Biochemist: A lone tryptophan sits on a strand of our target, a DUF2283 domain-containing protein from the TACK group, facing an antibody Fv.

The target reads: MIRVEYDSKADAMYIWLRKARYEISEELAENVIIDLDKRGRIIGIEILDISKALGEDLVNKIINTEKLVAKS

The starting Fv reads: VH: EVKLVESGGGLGQPGGSLRLSCATSGFNIGLYNMNWARQPPGKALEWLGFIKGFYEGETTEYSASVKGRFTISRDNSQGILYLQMNTLRAEDSATYYCARSTKRQMSYWGQGTSVTVSS VL: DVLMTQTPLSLPVSLGDQASISCRFSQSVESPGGVNYPEWYLQKSGQSPKLLIYKGSRRLSGVPDRFSGSGSGTDFTLKISRVEAEDLGVYYCFQNYYVPYTFGGGTKLEIK

Backbone model:
Amino acid sequence: MIRVEYDSKADAMYIWLRKARYEISEELAENVIIDLDKRGRIIGIEILDISKALGEDLVNKIINTEKLVAKS
Amino acid sequence: EVKLVESGGGLGQPGGSLRLSCATSGFNIGLYNMNWARQPPGKALEWLGFIKGFYEGETTEYSASVKGRFTISRDNSQGILYLQMNTLRAEDSATYYCARSTKRQMSYWGQGTSVTVSS
Amino acid sequence: DVLMTQTPLSLPVSLGDQASISCRFSQSVESPGGVNYPEWYLQKSGQSPKLLIYKGSRRLSGVPDRFSGSGSGTDFTLKISRVEAEDLGVYYCFQNYYVPYTFGGGTKLEIK
């Protein structure tokens, strides 16, 4: 199940794509990092400085939408 | 808002046991990597270990100084992180902190609880 | 185990000075995919540590831009361009690439 988490102190959003053991991180772009397991599958995505890229309102909407889905 | 509060510190005996608690609020503790660290009086910070969140299999890792003696666990429904400290030694005297990571960076820390092990 | 050396142990400054703190590792703490792992923490007397910089150079929200982190591979630096009184305390570098994670020995930033 996909989950979105936000670190408001770092302004970083983390997207968990699958349950797996972390092996290593790779930078795809300046603010986009992927996490890999030892088989090379993408297990998560980290987006840095996300409120600068998307604006605070959209970040809050993403977080609130994830909370609604989690409750239902 | 994210809050962490340590408790359970106090006086311990060499060879004895103590259990520390970290009460959390404002987040689902089971989804995050949770850490313990300590600082002996007048000395540097020392990372002790973590328990990983659900997506990373909830595995634990420990520093060599406490491995085999300390156990990290949590109660996800109550939002409480634990540090079980067995076979206490004088060098375990320190302020103990819990900290939350989203992935790795420990952005949120508690205020700490003091442990003194008499020699 | 990776060895790490934080220098200096004590850094006396005047207000307004530039300060520079070094953290060196026996093995790379940069992933082959270009991610830096070291972090910098500040601990003021009687307080919990506070994260300032993660992934080598990323400032937390609310951290003034006079703080800058740089480095790659085995060599990382924290600079404070103009030291203010609120910056005084003990700085720690931290690596979270290799388990067990480790803090540096600390650098006390203090008025000379």
């Amino acid at each position: 199940m996909i989950r979105v988490e936000y670190d408001s102190k770092a302004d970083a959003m983390y997207i968990w794509l699958r349950k797996a053991r972390y092996e290593i991180s790779e930078e795809l772009a300046e603010n986009v990092i992927i996490d890999l397991d030892k088989r090379g599958r993408i297990i998560g995505i980290e987006i840095l400085d996300i409120s600068k890229a998307l604006g605070e309102d959209l970040v809050n909407k993403i977080i609130n939408t994830e909370k609604l889905v989690a409750k239902s | 808002e994210v809050k962490l509060v340590e408790s359970g510190g106090g006086l311990g005996q060499p060879g004895g046991s103590l259990r520390l608690s970290c009460a959390t609020s404002g987040f689902n503790i089971g989804l995050y990597n949770m850490n313990w660290a300590r600082q002996p009086p007048g000395k540097a910070l020392e990372w002790l270990g973590f328990i990983k969140g659900f997506y990373e299999g909830e595995t634990t890792e420990y520093s060599a100084s406490v491995k085999g003696r300390f156990t990290i666990s949590r109660d996800n429904s109550q939002g409480i992180l634990y540090l079980q400290m067995n076979t206490l030694r004088a060098e375990d005297s320190a302020t103990y902190y819990c900290a939350r990571s989203t992935k790795r960076q420990m952005s949120y820390w508690g205020q700490g609880t003091s442990v003194t092990v008499s020699s | 185990d990776v060895l790490m050396t934080q220098t200096p142990l004590s850094l006396p400054v005047s207000l307004g000075d530039q300060a520079s703190i070094s953290c060196r590792f026996s093995q790379s703490v940069e992933s082959p995919g270009g991610v830096n792992y070291p972090e910098w923490y500040l601990q003021k007397s009687g307080q919990s540590p506070k994260l300032l910089i993660y992934k080598g150079s990323r400032r937390l929200s609310g951290v003034p831009d006079r703080f800058s982190g740089s480095g790659s591979g085995t060599d990382f630096t924290l600079k404070i361009s103009r030291v203010e009184a609120e910056d005084l305390g003990v700085y720690y570098c931290f690596q979270n690439y290799y388990v067990p994670y480790t803090f540096g020995g600390g650098t006390k930033l203090e008025i000379k």

How should I read the results?

Structural biologist: All structures and shifts in binding are computed, with no measurement to confirm them. Numbering is sequential along each chain. HC and LC mark the antibody's heavy and light chains; unmarked residues, like that tryptophan, Trp16, are the target's. Each mutant is built on, and compared with, the best design so far.

Biochemist: What does HC Leu31→Arg/LC Tyr54→Trp do?

Structural biologist: The modelled interface is about as good as before, so neither edit stays. HC Arg31 pairs with Glu66 but lies against the like-charged Arg3. LC Trp54, in the framework, gives up a hydrogen bond to the Ala10 backbone while extending its packing to Ala12, Glu46 and Leu48. Gains and costs may cancel.

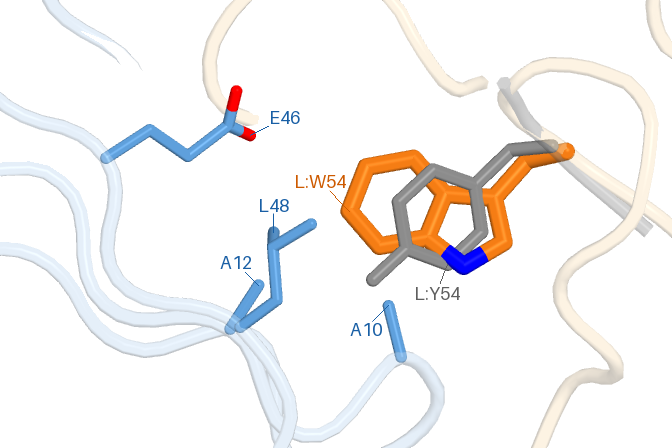
LC Tyr54→Trp near Ala10, Ala12, Glu46 and Leu48, with the old side chain gray, the new one orange and target residues blue. In every panel, a dashed line is a polar contact in that particular model; the text goes by what most predictions agree on, which may be fewer bonds.

Biochemist: And HC Tyr55→Phe, in CDR-H2?

Structural biologist: It performs about the same in silico and is set aside. Either ring lies against Arg3, Trp16 and Lys19. Phenylalanine adds Met1 and Arg18 but loses a backbone hydrogen bond with Ala20. The hydroxyl seems dispensable.

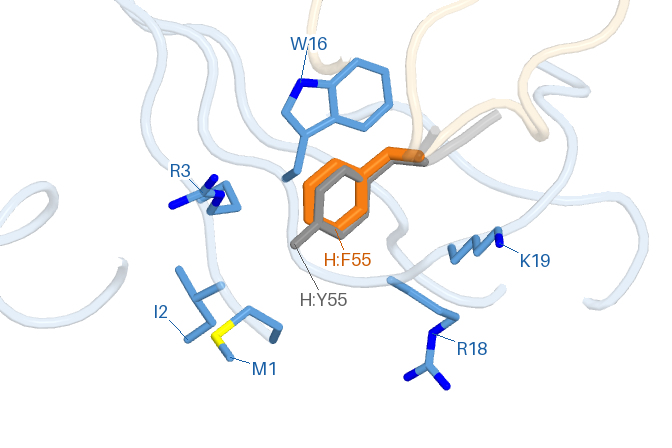
HC Tyr55→Phe beside Met1, Arg3, Trp16, Arg18 and Lys19.

Biochemist: What about HC Phe54→Tyr, next door?

Structural biologist: The prediction hardly moves, and phenylalanine stays. Both rings rest on Lys19, and the added hydroxyl finds no partner.

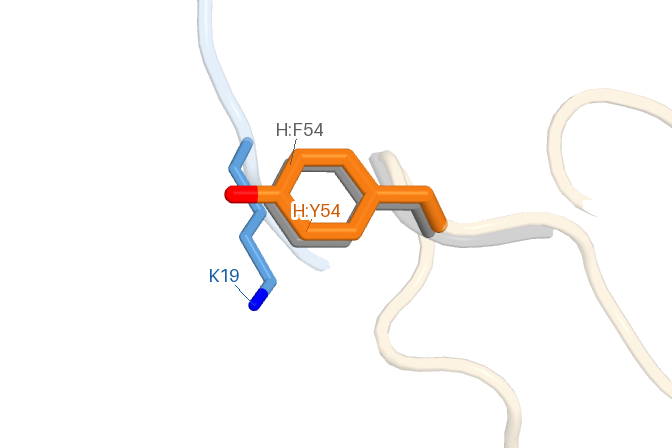
HC Phe54→Tyr beside Lys19.

Biochemist: How does HC Tyr55→Leu/LC Tyr54→Ile fare?

Structural biologist: This mutant underperforms badly in silico, with no reliable placement on the target. It removes both the ring against Trp16 and the ring against Ala10. Branched side chains may be poor substitutes for those flat surfaces, but either edit could be responsible.

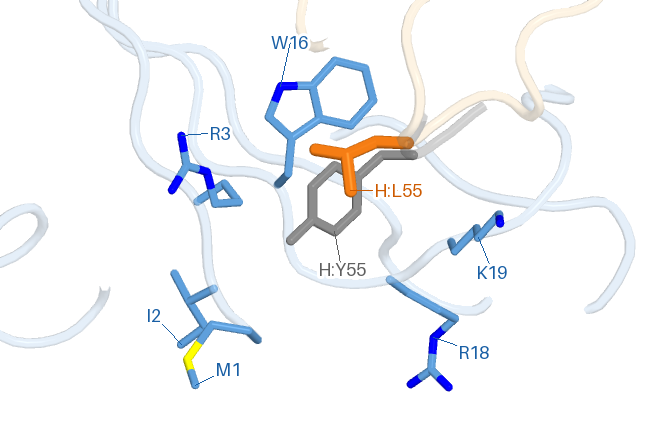
HC Tyr55→Leu with Arg3, Trp16 and Lys19.

Biochemist: And HC Tyr55→Phe/LC Val35→Thr?

Structural biologist: The modelled interface deteriorates. Since the HC edit is neutral alone, suspicion falls on the threonine. LC Val35, in CDR-L1, nestles against Ser25, Glu26, Glu27 and Ile33; its more polar replacement only grazes Glu27 and Ile33. The loop also loses hydrogen bonds to the Ser25 and Glu27 backbones.

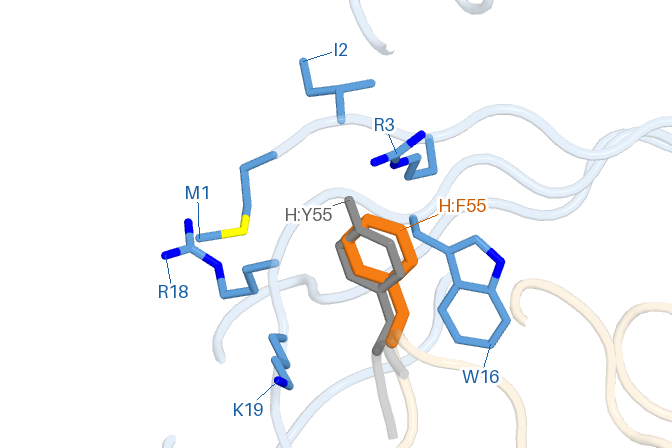
HC Tyr55→Phe near Arg3, Trp16, Arg18 and Lys19.

Biochemist: What happens with HC Glu56→Gln?

Structural biologist: The modelled interface deteriorates sharply, and the binding mode becomes uncertain. The glutamate lies against Trp16 without a salt bridge, so its contacts don't explain this. Its charge might matter near the target's basic loop.

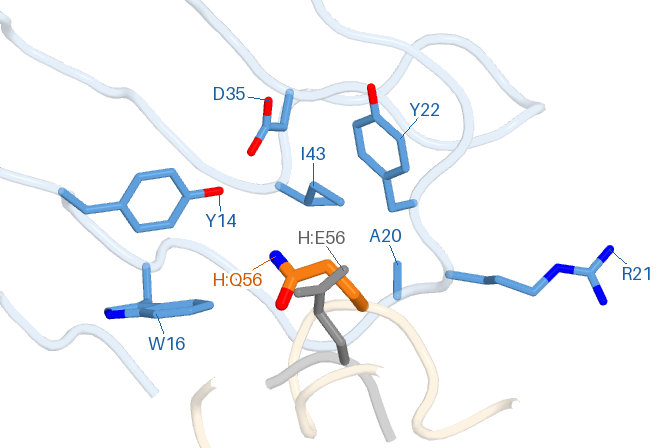
HC Glu56→Gln near Tyr14, Trp16, Arg21 and Tyr22.

Biochemist: And HC Thr102→Tyr, in CDR-H3?

Structural biologist: It underperforms by a wide margin in silico, yielding no trustworthy complex. The threonine sits against Asp7, where a large, rigid ring may not fit.

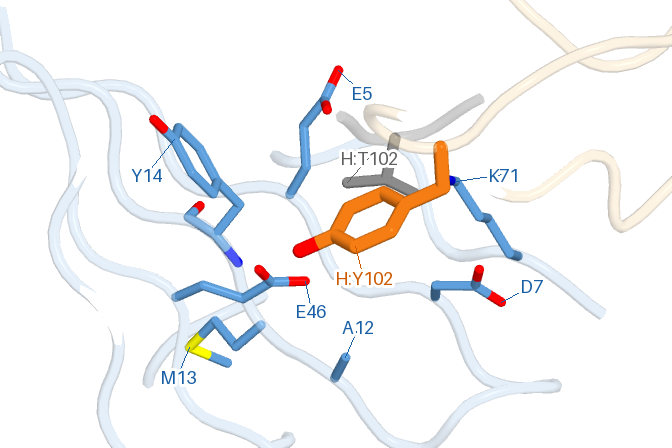
HC Thr102→Tyr among Glu5, Asp7, Ala12 and Tyr14.

Biochemist: What about LC Tyr54→Phe?

Structural biologist: The modelled interface improves, making this the best design so far. The ring loses its hydrogen bond to Ala10 but keeps the packing and reaches Leu48, while LC Ser61 gains a bond to the Ser8 backbone. A compact, nonpolar ring plausibly suits these greasy neighbours.

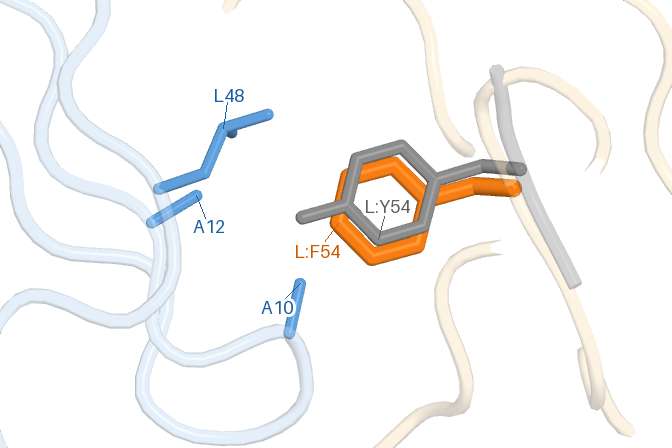
LC Tyr54→Phe beside Ala10, Ala12 and Leu48.

Biochemist: How does LC Arg58→Ile do, in CDR-L2?

Structural biologist: It underperforms in silico. Arginine forms a salt bridge with Asp49, hydrogen-bonds to Asn31 and the Glu30 backbone, and leans on Leu48. Isoleucine retains only the Leu48 contact, which apparently cannot replace that polar network.

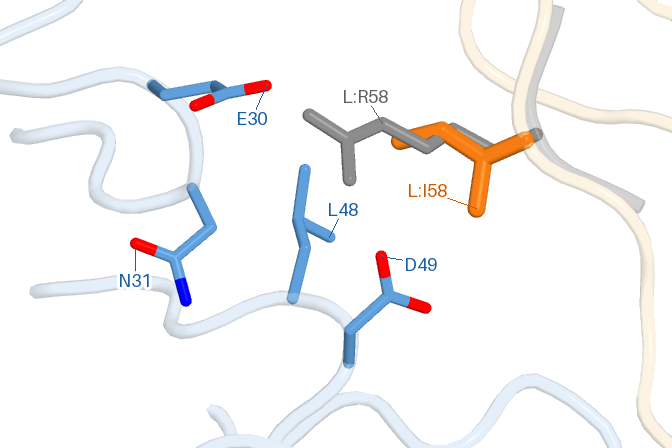
LC Arg58→Ile with Glu30, Asn31, Leu48 and Asp49.

Biochemist: And HC Phe54→Trp/Thr102→Leu?

Structural biologist: The pair outperforms the best design so far in silico, and both edits carry forward. HC Trp54 still rests on Lys19. HC Thr102 by now touches Glu5 and Tyr14, and leucine covers Tyr6 and Asp7 as well. HC Tyr32 and HC Lys103 gain hydrogen bonds to Glu5 and Tyr14, respectively. Leucine may fill the space without a ring's bulk, but the credit can't be divided.

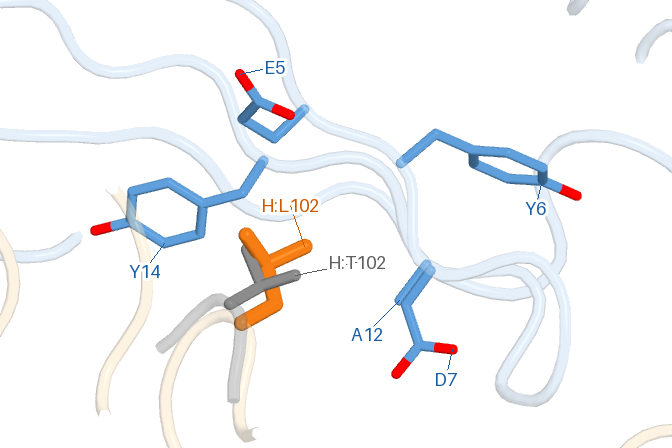
HC Thr102→Leu among Glu5, Tyr6, Asp7 and Tyr14.

Biochemist: What comes of HC Tyr108→Phe?

Structural biologist: The modelled interface holds level, so tyrosine remains. The ring stays against Lys9, and the lost hydrogen bond to Ser8 seems to matter little.

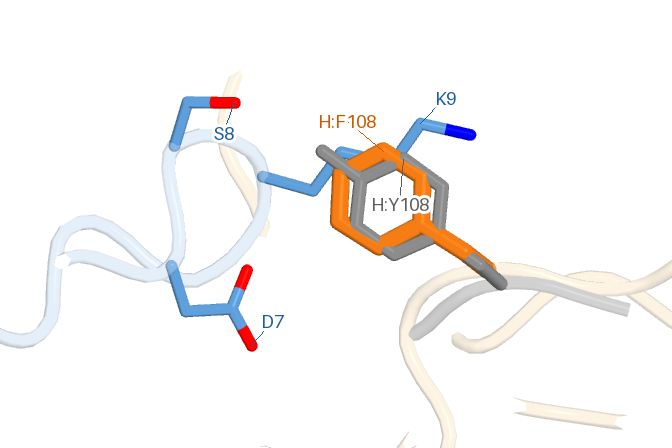
HC Tyr108→Phe near Asp7, Ser8 and Lys9.

Biochemist: And LC Arg58→Ser?

Structural biologist: Here the modelled interface deteriorates, despite some regained CDR-L1 contacts. Serine scarcely reaches Leu48 and loses the links to Glu30, Asn31 and Asp49. Together with the isoleucine result, this suggests that arginine's reach and charge matter.

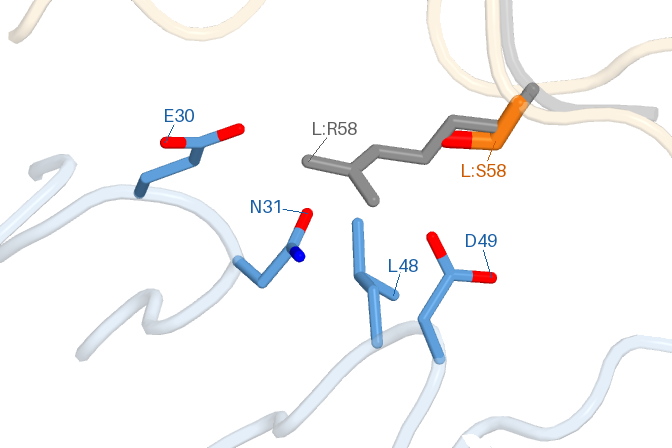
LC Arg58→Ser with Glu30, Asn31, Leu48 and Asp49.

Biochemist: What about HC Leu102→Trp?

Structural biologist: It underperforms heavily in silico. The indole reaches Ala12, Met13 and Glu46 but leaves Tyr6. Meanwhile HC Tyr32 loses its packing on Glu5, and HC Tyr55 loses Arg18 and its backbone bond with Ala20. Like tyrosine here, it is probably too bulky, and seems to displace other contacts.

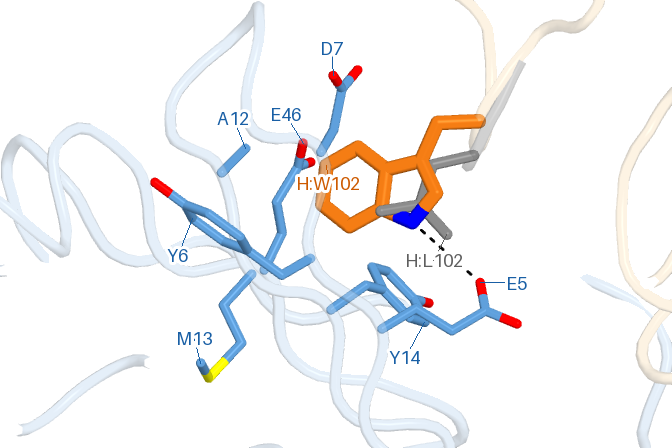
HC Leu102→Trp among Glu5, Asp7, Ala12, Met13, Tyr14 and Glu46.

Biochemist: And LC Gly34→Ala?

Structural biologist: The result is essentially unchanged in silico, and glycine stays. Either residue only brushes Glu27, so the methyl adds little.

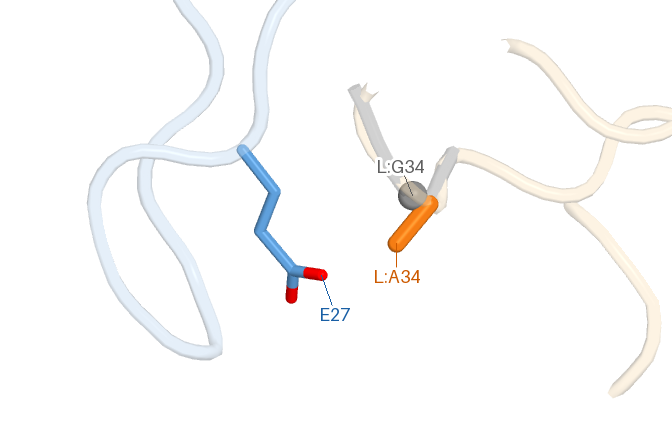
LC Gly34→Ala near Glu27.

Biochemist: How does HC Gly57→Phe fare?

Structural biologist: The modelled interface improves, and the edit joins the best design so far. Glycine hardly reaches Lys19, whereas the ring lies along Lys19, Ala20 and Arg21, and HC Thr59 gains a hydrogen bond to Arg21. The long stems of lysine and arginine probably offer the ring a good packing surface.

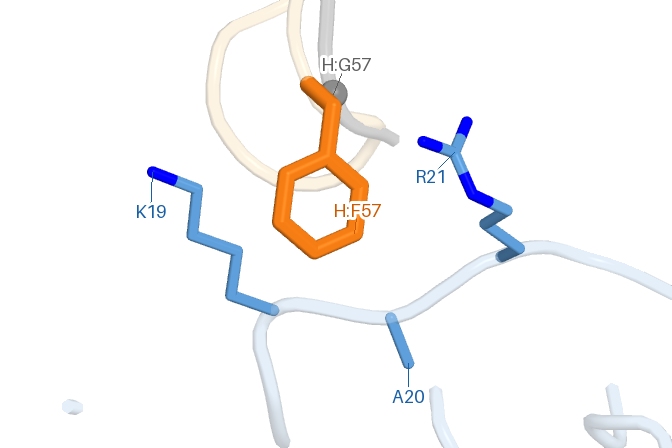
HC Gly57→Phe beside Lys19, Ala20 and Arg21.

Biochemist: And HC Tyr55→Phe in this background?

Structural biologist: It performs comparably in silico and isn't kept. A hydrogen bond to the Met1 backbone disappears, but the Ala20 backbone bond and the packing on Arg3, Trp16, Arg18 and Lys19 persist.

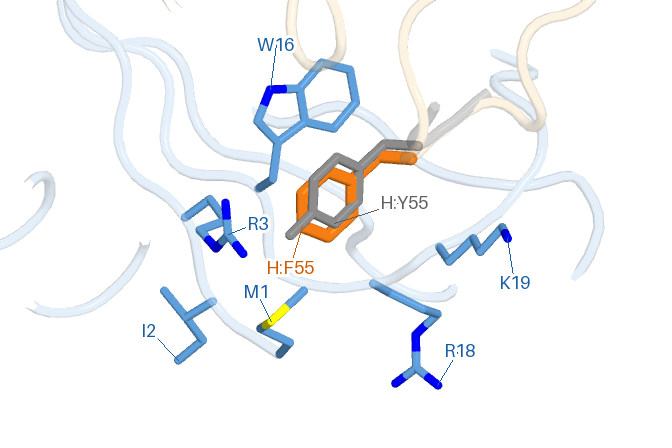
HC Tyr55→Phe with Met1, Arg3, Trp16, Arg18 and Lys19.

Biochemist: Which design comes out on top?

Structural biologist: The one carrying HC Phe54→Trp/Gly57→Phe/Thr102→Leu and LC Tyr54→Phe. It far outperforms the start in silico, with a confidently predicted interface.

Its sequence is: VH: EVKLVESGGGLGQPGGSLRLSCATSGFNIGLYNMNWARQPPGKALEWLGFIKGWYEFETTEYSASVKGRFTISRDNSQGILYLQMNTLRAEDSATYYCARSLKRQMSYWGQGTSVTVSS VL: DVLMTQTPLSLPVSLGDQASISCRFSQSVESPGGVNYPEWYLQKSGQSPKLLIFKGSRRLSGVPDRFSGSGSGTDFTLKISRVEAEDLGVYYCFQNYYVPYTFGGGTKLEIK

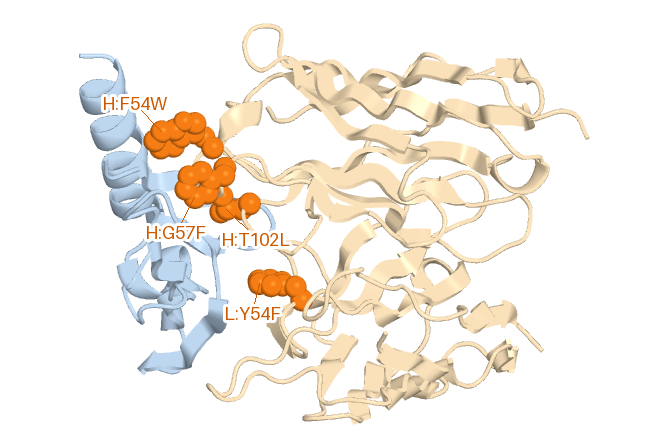
The final complex, with the target pale blue, the binder pale orange and side chains that differ from the start as orange spheres.

Biochemist: So what does this target want from a binder?

Structural biologist: The predictions favor aromatic rings at HC 54, 55 and 57, covering Trp16 and the loop from Arg18 to Arg21, with glutamate kept at HC 56. They favor phenylalanine at LC 54 against Ala10, valine at LC 35 against Ile33, and arginine at LC 58 for Glu30, Asn31 and Asp49. Leucine fits at HC 102, though it arrives only in a paired edit. The salt bridges from HC Lys103 to Asp35 and LC Lys55 to Glu46 persist but are untested.

Hydroxyls at HC 55 and 108 look optional. The models argue against large rings at HC 102, glutamine at HC 56, short uncharged residues at LC 58, probably threonine at LC 35, and giving up the rings at HC 55 and LC 54 together.